The target is serine O-acetyltransferase from Mesorhizobium.

Target sequence: MHIVEAIKSDLYRYTHRSDIRALCRQYLTNRGFNYMVWHRLAQSDNSAVRRIARLLLSLKMRKFGIQIPAETRIGFGFYIGHGGPCVIHHTARIGDNCNISQYVTIGATLGKSASIGDEVYIGPSVCIVEDVTIGSHCLIGAGAVVTRDIPAGSTAVGVPARPIDKARQHNFITNRWPPEV

Starting minibinder sequence: GPSRENARQLGLVAFAVGRDLSLGPYLDDELRRTLGDARRLIRDLRRRSDDPEINAVLDEVLDAFADVTADDFFDMLRTGDQSPLERFVERLFR

The two are predicted to dock like this:
């Protein structure tokens, strides 16, 4: 993964921009973006970059209440709503252009955590258990508890979460990376 | 190549550390201590590096750590393209 492109992709999701002024502003004012800068840098093949990034990531995890281990695989254009807090297990896999909202838990106890496709919106206070697959283009409604696979293109709500019949296509996923030409 | 990508990432580390330092008196002790640990790692990297462009960026960051004046660092970022750090960061985003 290209680390600088990944950081630009995250910035683009918040700002529709990828320039230095946007970087400066978001780094200072957006703890979700700030956290992900260090998460992306922690993926570096350069040992000095990686060591510094892990140091800063550990501190920011505590200061921001964002627990996304360096090992968690996250695609381009990741959006953390309201700067968390959130908890994501190190075995989780998250595709491109996903949103997580505040108070989301993507967990595991004995098995592998969830696999999440591209362009998935995860609403506030959603809990996702281990060993589930959420297909691309899903919307998971606020407060849902996902205990089973959710087919791509679904809107799922409730405890336990279930796809709803009146699902309508809507795009909470904005500023997708890469930009269309 | 790989050297250019490494330089871009080090520049971004230096930029982000510098932005954290710009908080000045709003830094709590734990964050200040952690930035001190980062400074030691950057200093070690500077001693081992032979790349003049990376060295210029690292020297600017280490100078900011030495004085710990957020206003001076902000002025350096704002005053134009004479700073090696500012030119380096602009190139990251091309």
């Amino acid at each position: 993964m290209h680390i600088v492109e990944a950081i630009k992709s995250d910035l683009y999701r918040y700002t529709h921009r990828s320039d230095i002024r946007a970087l400066c502003r978001q780094y200072l004012t957006n703890r979700g973006f700030n956290y992900m800068v260090w998460h992306r840098l922690a993926q570096s093949d350069n040992s000095a970059v990686r060591r510094i990034a892990r140091l800063l990531l550990s501190l920011k995890m505590r200061k921001f209440g964002i627990q996304i281990p360096a090992e968690t695989r996250i695609g381009f254009g990741f959006y953390i709503g309201h700067g968390g807090p959130c908890v994501i297990h190190h075995t989780a896999r998250i595709g491109d252009n996903c949103n997580i909202s505040q108070y989301v838990t993507i967990g595991a106890t004995l098995g592998k955590s969830a696999s999440i496709g591209d362009e998935v919106y995860i609403g506030p206070s959603v809990c996702i258990v281990e060993d589930v697959t959420i297909g691309s283009h899903c919307l998971i409604g606020a407060g849902a508890v996902v205990t089973r696979d959710i087919p791509a293109g679904s809107t799922a709500v409730g405890v336990p979460a279930r796809p709803i019949d009146k699902a309508r296509q809507h795009n909470f996923i904005t500023n997708r990376w890469p930009p269309e030409v | 190549g790989p050297s250019r990508e490494n330089a871009r990432q080090l520049g971004l580390v230096a930029f982000a550390v510098g932005r954290d330092l710009s908080l000045g008196p709003y830094l709590d002790d734990e964050l200040r201590r952690t930035l001190g640990d980062a400074r030691r790692l950057i200093r070690d990297l500077r001693r081992r590096s032979d790349d003049p462009e990376i060295n210029a960026v690292l020297d600017e960051v280490l100078d900011a750590f030495a004085d710990v004046t957020a206003d001076d660092f902000f002025d350096m970022l704002r005053t134009g393209d004479q700073s090696p750090l500012e030119r380096f960061v602009e190139r990251l985003f091309r």

Every gain or loss described here, like every structure, is a computational estimate rather than a measurement.

Suppose we begin with V89Y and F93K in the binder: do they hurt predicted binding? Yes, it suffers badly. In the starting design, both helix 5 residues rest against target I20, and F93 also reaches target K8 and L23. The variant cannot be placed reliably on the target. A disrupted hydrophobic patch may be responsible, though neither edit can be blamed alone. The starting design remains the parent, on which the next round builds.

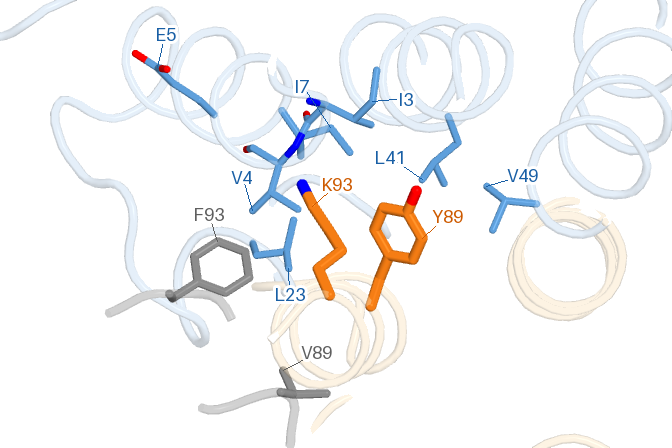
V89Y and F93K are overlaid on the parent's pose, with old side chains gray, new ones orange, and target residues, including I3, V4, I7 and L23, blue. Here and below, any dashes link polar atoms that lie close in one sampled model; the discussion ignores those that don't recur across predictions.

So if we introduce R19F and Q82F, does predicted binding go down? No, it rises sharply. On binder helix 1, F19 keeps the arginine's contacts with target Y27 and L28 and adds C24. On helix 5, Q82 has no steady partner, whereas F82 meets target R21 and C24. Binder L77 also gains target L28. The rings plausibly cover a shared nonpolar patch, and both edits pass into the new parent.

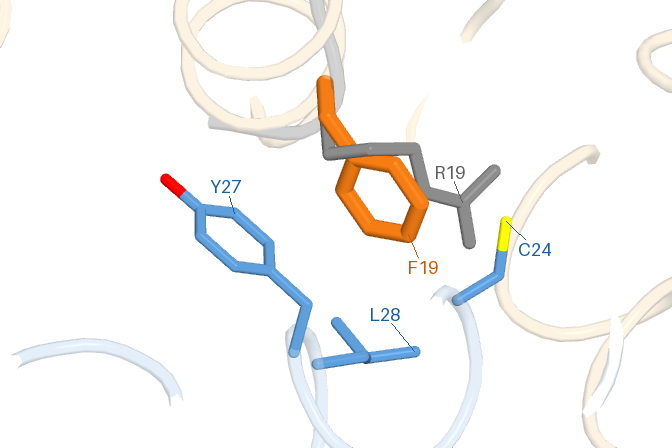
R19F is shown with target C24, Y27 and L28.

Does L41E gain or lose predicted affinity against this parent? It loses a great deal. The binder's L41, on helix 2, lies against target I52, and with glutamate there no dependable binding arrangement emerges. Pressing a charge against a hydrocarbon side chain is probably costly, so the leucine stays.

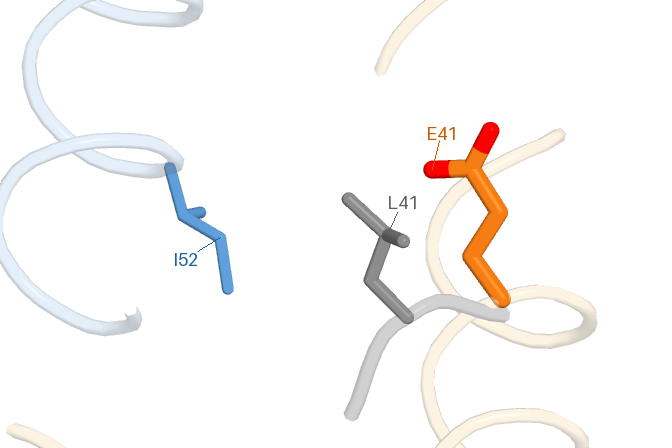
L41E is superimposed on the parent's pose beside target I52.

How does the V17A variant bind compared with the parent? Far more weakly, the prediction says. V17 on binder helix 1 touches target W38, while the alanine variant has no trustworthy placement. Even this small deletion may leave a gap beside the tryptophan ring. Valine is kept.

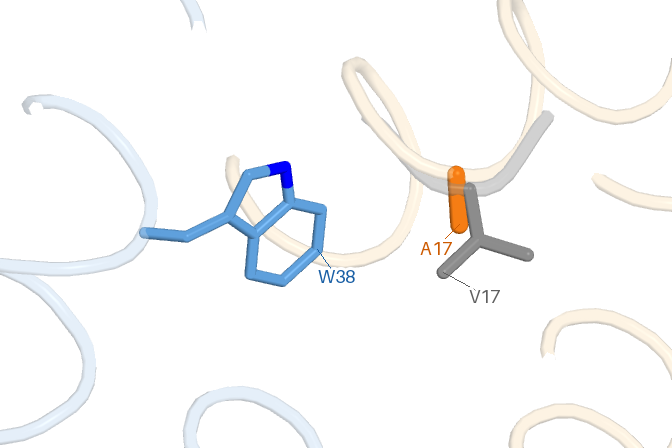
V17A is shown beside target W38.

Does A16Q, just next door, do anything to predicted binding? Yes, it weakens it greatly. Binder A16 nestles against target Y27 and W38, and with glutamine the complex becomes uncertain. A longer, polar side chain probably cannot fit where a methyl group meets these rings. The parent keeps its alanine.

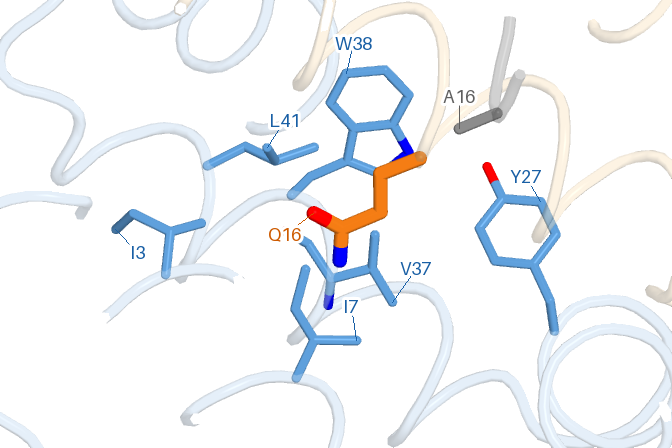
A16Q is laid onto the parent's pose among target residues including Y27, W38 and L41.

Before E30Y goes on an order sheet, should we expect it to hurt binding? Yes, predicted binding suffers heavily. E30 on binder helix 2 leans on target L59 and forms a salt bridge with target R62. Tyrosine cannot supply that negative charge, a likely reason for the loss, although its own contacts cannot be read with confidence. The edit is dropped.

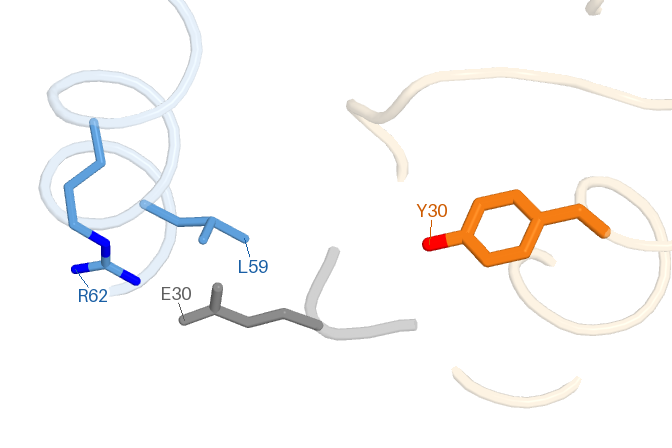
E30Y is overlaid on the parent's pose near target L59 and R62.

If we make L12R and F19L together, does modelled binding fall? Yes, steeply. On binder helix 1, L12 only grazes target I7 and L41, while F19 covers target C24, Y27 and L28. The variant finds no convincing position. A charge near nonpolar residues, the loss of the ring, or both could explain that, and neither edit is kept.

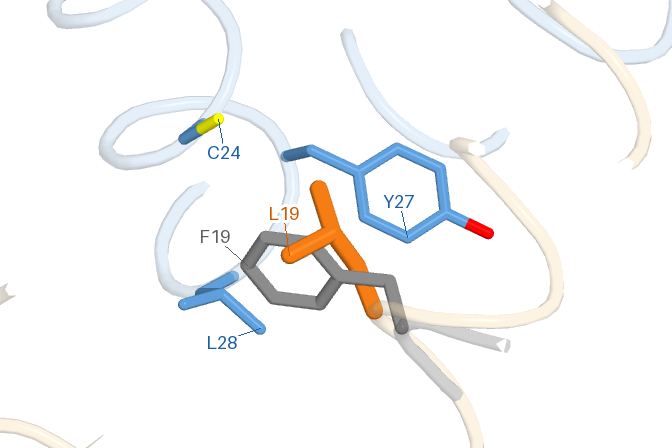
F19L is shown with target C24, Y27 and L28.

Is Q9V expected to gain or lose affinity? It is predicted to lose by a wide margin. Q9 on binder helix 1 touches target I3 and V49 and hydrogen-bonds to target S44. Valine's short, branched side chain cannot make that bond, which may be why the variant has no reliable fit. Glutamine stays.

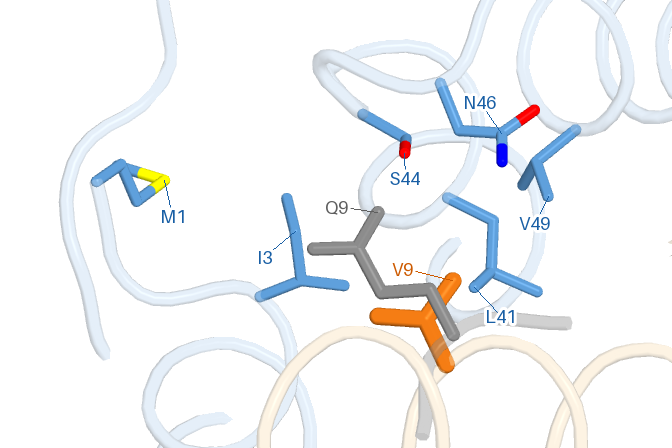
Q9V is shown among target residues including I3, S44, N46 and V49.

How does a binder carrying L10R and F19M compare with the parent? It is modelled to bind much more weakly. In the parent's helix 1, L10 contacts target V49 and F19 lies on the patch around target Y27; where their replacements sit is unclear. Arginine adds charge and methionine gives up a flat ring, but this round cannot separate their effects. Both are set aside.

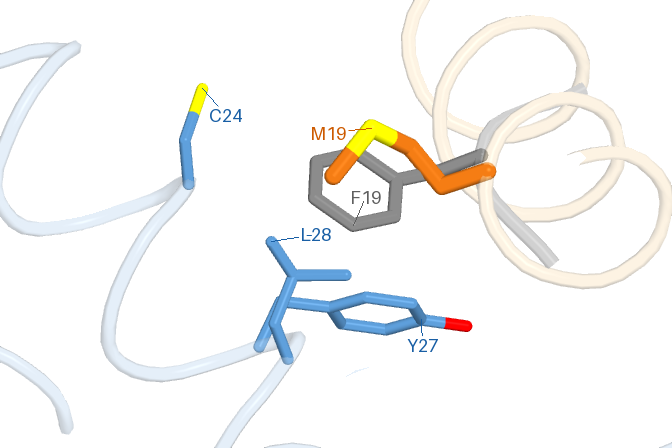
F19M is shown beside target C24, Y27 and L28.

Does L31E make any difference to predicted binding? Yes, it strengthens it greatly. On binder helix 2, leucine touches target L59, and glutamate keeps that contact while also reaching target K63. An acid plausibly suits this lysine-rich edge, although no salt bridge from E31 appears. Elsewhere, binder N6 gains a hydrogen bond to target N46, and binder V89 and L92 pick up target L23 and V4, respectively. This variant becomes the parent.

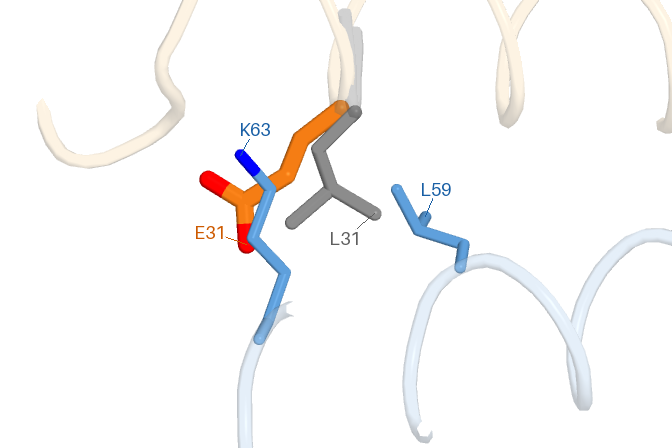
L31E is shown with target L59 and K63.

Would Q9A harm binding in the prediction? Yes, it plainly does. Alanine on binder helix 1 still touches target V49 but gives up target I3 and the hydrogen bond to S44. Other contacts go too, including the bond from binder N6 to target N46. Together with Q9V, this suggests that the position needs both reach and a polar tip. The parent stands.

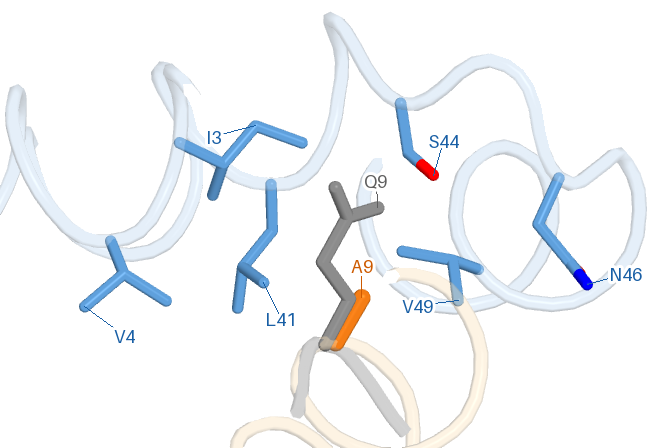
Q9A is shown among target residues including I3, S44 and V49.

And if we pair L10R with E31K, does predicted binding go down? Yes, a long way. Binder R10 only brushes target N46 and V49, where leucine sits firmly against V49. Binder K31 loses hold of target L59 and K63, and the neighbouring E30 loses its salt bridges. New contacts elsewhere, including a salt bridge from binder D51 to target R51, do not compensate. Charge repulsion at position 31 is plausible, but L10R may share the blame. Neither edit goes forward.

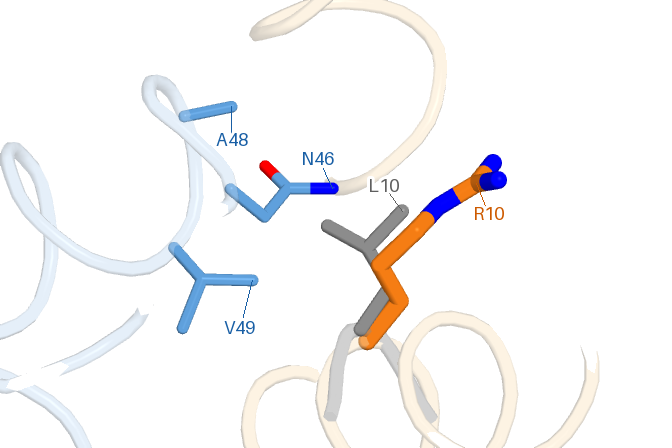
L10R is shown near target N46, A48 and V49.

Do F82L and F93Q together raise or lower predicted affinity? They lower it severely. On binder helix 5, F82 spans target I20, R21 and C24, whereas leucine retains only R21. Binder F93 meets target V4, K8, S18 and L23, with a backbone hydrogen bond to K8, whereas glutamine has no lasting contact. Large rings seem to suit this surface, though their separate worth is unresolved. Both phenylalanines stay.

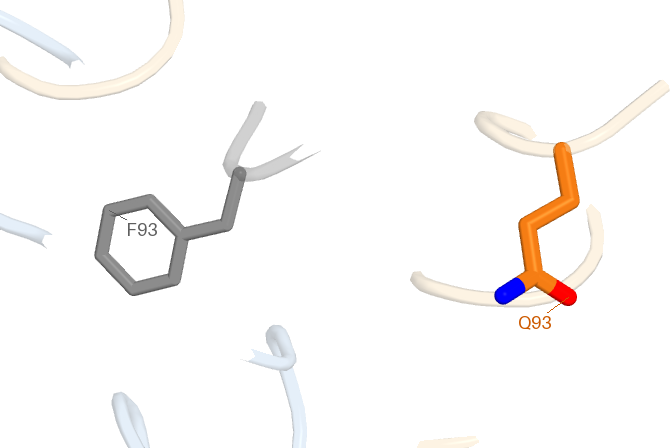
F93Q is shown with the parent laid onto the new pose and no target residue close enough to draw.

How well does the variant with Q9H and E31Q bind next to the parent? Its computed binding is far weaker. Binder H9 preserves the contacts with target I3 and V49 and even the hydrogen bond to S44. Binder Q31, however, no longer holds target L59 or K63. That points toward the missing negative charge, but contacts made by binder N6, V89 and L92 also vanish, and histidine cannot be cleared. The parent is unchanged.

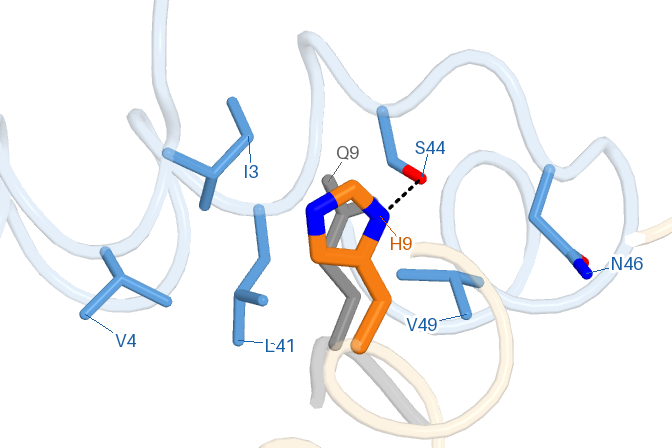
Q9H is shown among target residues including I3, S44, N46 and V49.

Do T34I and I42V affect predicted binding at all? Yes, they weaken it. On binder helix 2, T34 touches target L55 and L59, while isoleucine keeps only L59. Position 42 skims target I52 either way. Hydrogen bonds from binder N6 and G80 are lost farther off, so the local contacts explain the result only partly. Both edits are discarded.

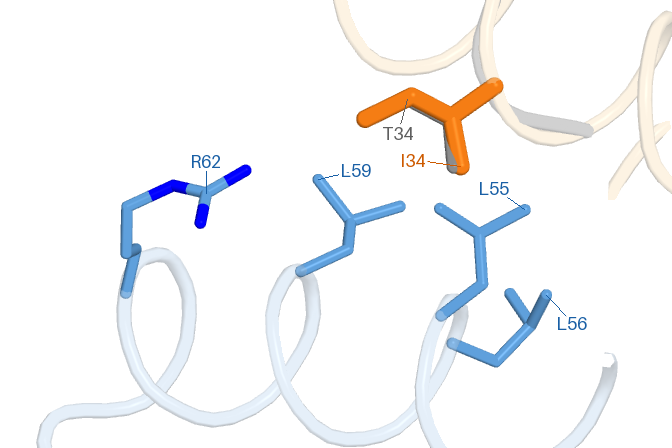
T34I is shown with target L55, L56, L59 and R62.

Before we order E31Y, is it expected to hurt binding? Yes, predicted binding suffers. Tyrosine on binder helix 2 retains the contacts with target L59 and K63 and even adds a hydrogen bond to K60, while binder N6 and L12 lose contacts elsewhere. An added bond need not improve the whole interface, and the result again suggests that negative charge is useful here. Glutamate remains.

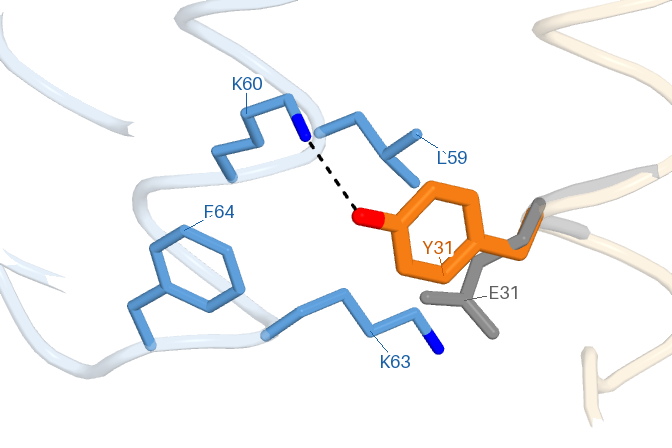
E31Y is shown beside target L59, K60, K63 and F64.

If we bring in L41M and F82Q, does modelled binding drop? Yes, it does. Binder M41 keeps the leucine's contact with target I52 and adds R51, but binder Q82 lets go of target I20, R21 and C24. Nearby, binder L77 shifts from target L28 to C24. The lost ring is the likelier cause, although methionine is not tested alone. The parent carries on without either edit.

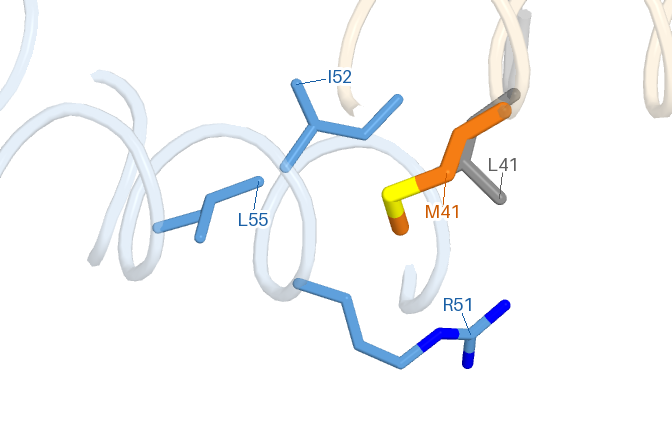
L41M is shown with target R51, I52 and L55.

Does combining F73V and V89G gain or lose predicted affinity? It clearly gains. On binder helix 4, F73 has no stable target contact, whereas valine meets target L28. On helix 5, glycine gives up the valine's hold on target I20 and L23, merely grazing I20. Meanwhile binder F15 gains target I20, and binder L77 gains target R25 and T29, though a few other contacts lapse. Smaller side chains may let the neighbours settle closer. The credit belongs to the pair, and both are kept.

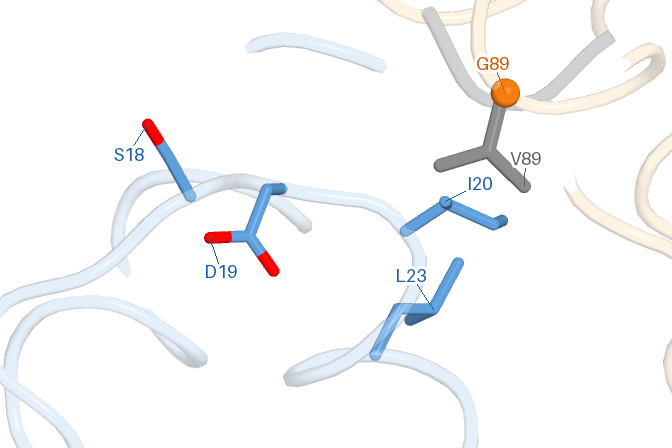
V89G is shown near target S18, D19, I20 and L23.

That variant is the best of the series. It carries R19F, L31E, F73V, Q82F and V89G, has a confidently modelled interface, and is predicted to bind far better than the start.

Final sequence: GPSRENARQLGLVAFAVGFDLSLGPYLDDEERRTLGDARRLIRDLRRRSDDPEINAVLDEVLDAFADVTADDVFDMLRTGDFSPLERFGERLFR

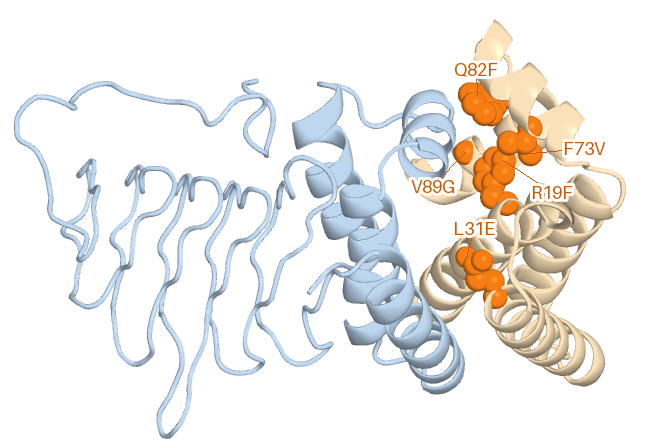
The whole final complex is shown with the target pale blue, the binder pale orange, and the side chains that differ from the start as orange spheres.

What, then, does this target want from a binder? Along binder helix 1, the predictions favor a closely fitted nonpolar face: a small alanine at 16 against target Y27 and W38, valine at 17 against W38, and phenylalanine at 19 over target C24, Y27 and L28. Polar contacts flank that face. Glutamine at 9 reaches target S44, and binder D20, which no round tests, bonds to target Y27 and K60.

On helix 2, the predictions favor a hydrophobic side chain at 41 against target I52, and glutamates at 30 and 31 beside target R62 and K63. On helices 4 and 5, they favor phenylalanines at 82 and 93, around target I20 to C24, with smaller residues at 73 and 89. Those last preferences, like the one at 19, rest on paired edits and are less certain individually.

The predictions argue against charge at binder position 41, a long polar side chain at 16, shortening 9 or 17, removing the acid at 30 or 31, and combinations that strip the rings from 19, 82 or 93. They favor a binder that fits the target's hydrophobic surface snugly and meets its basic edge with negative charge.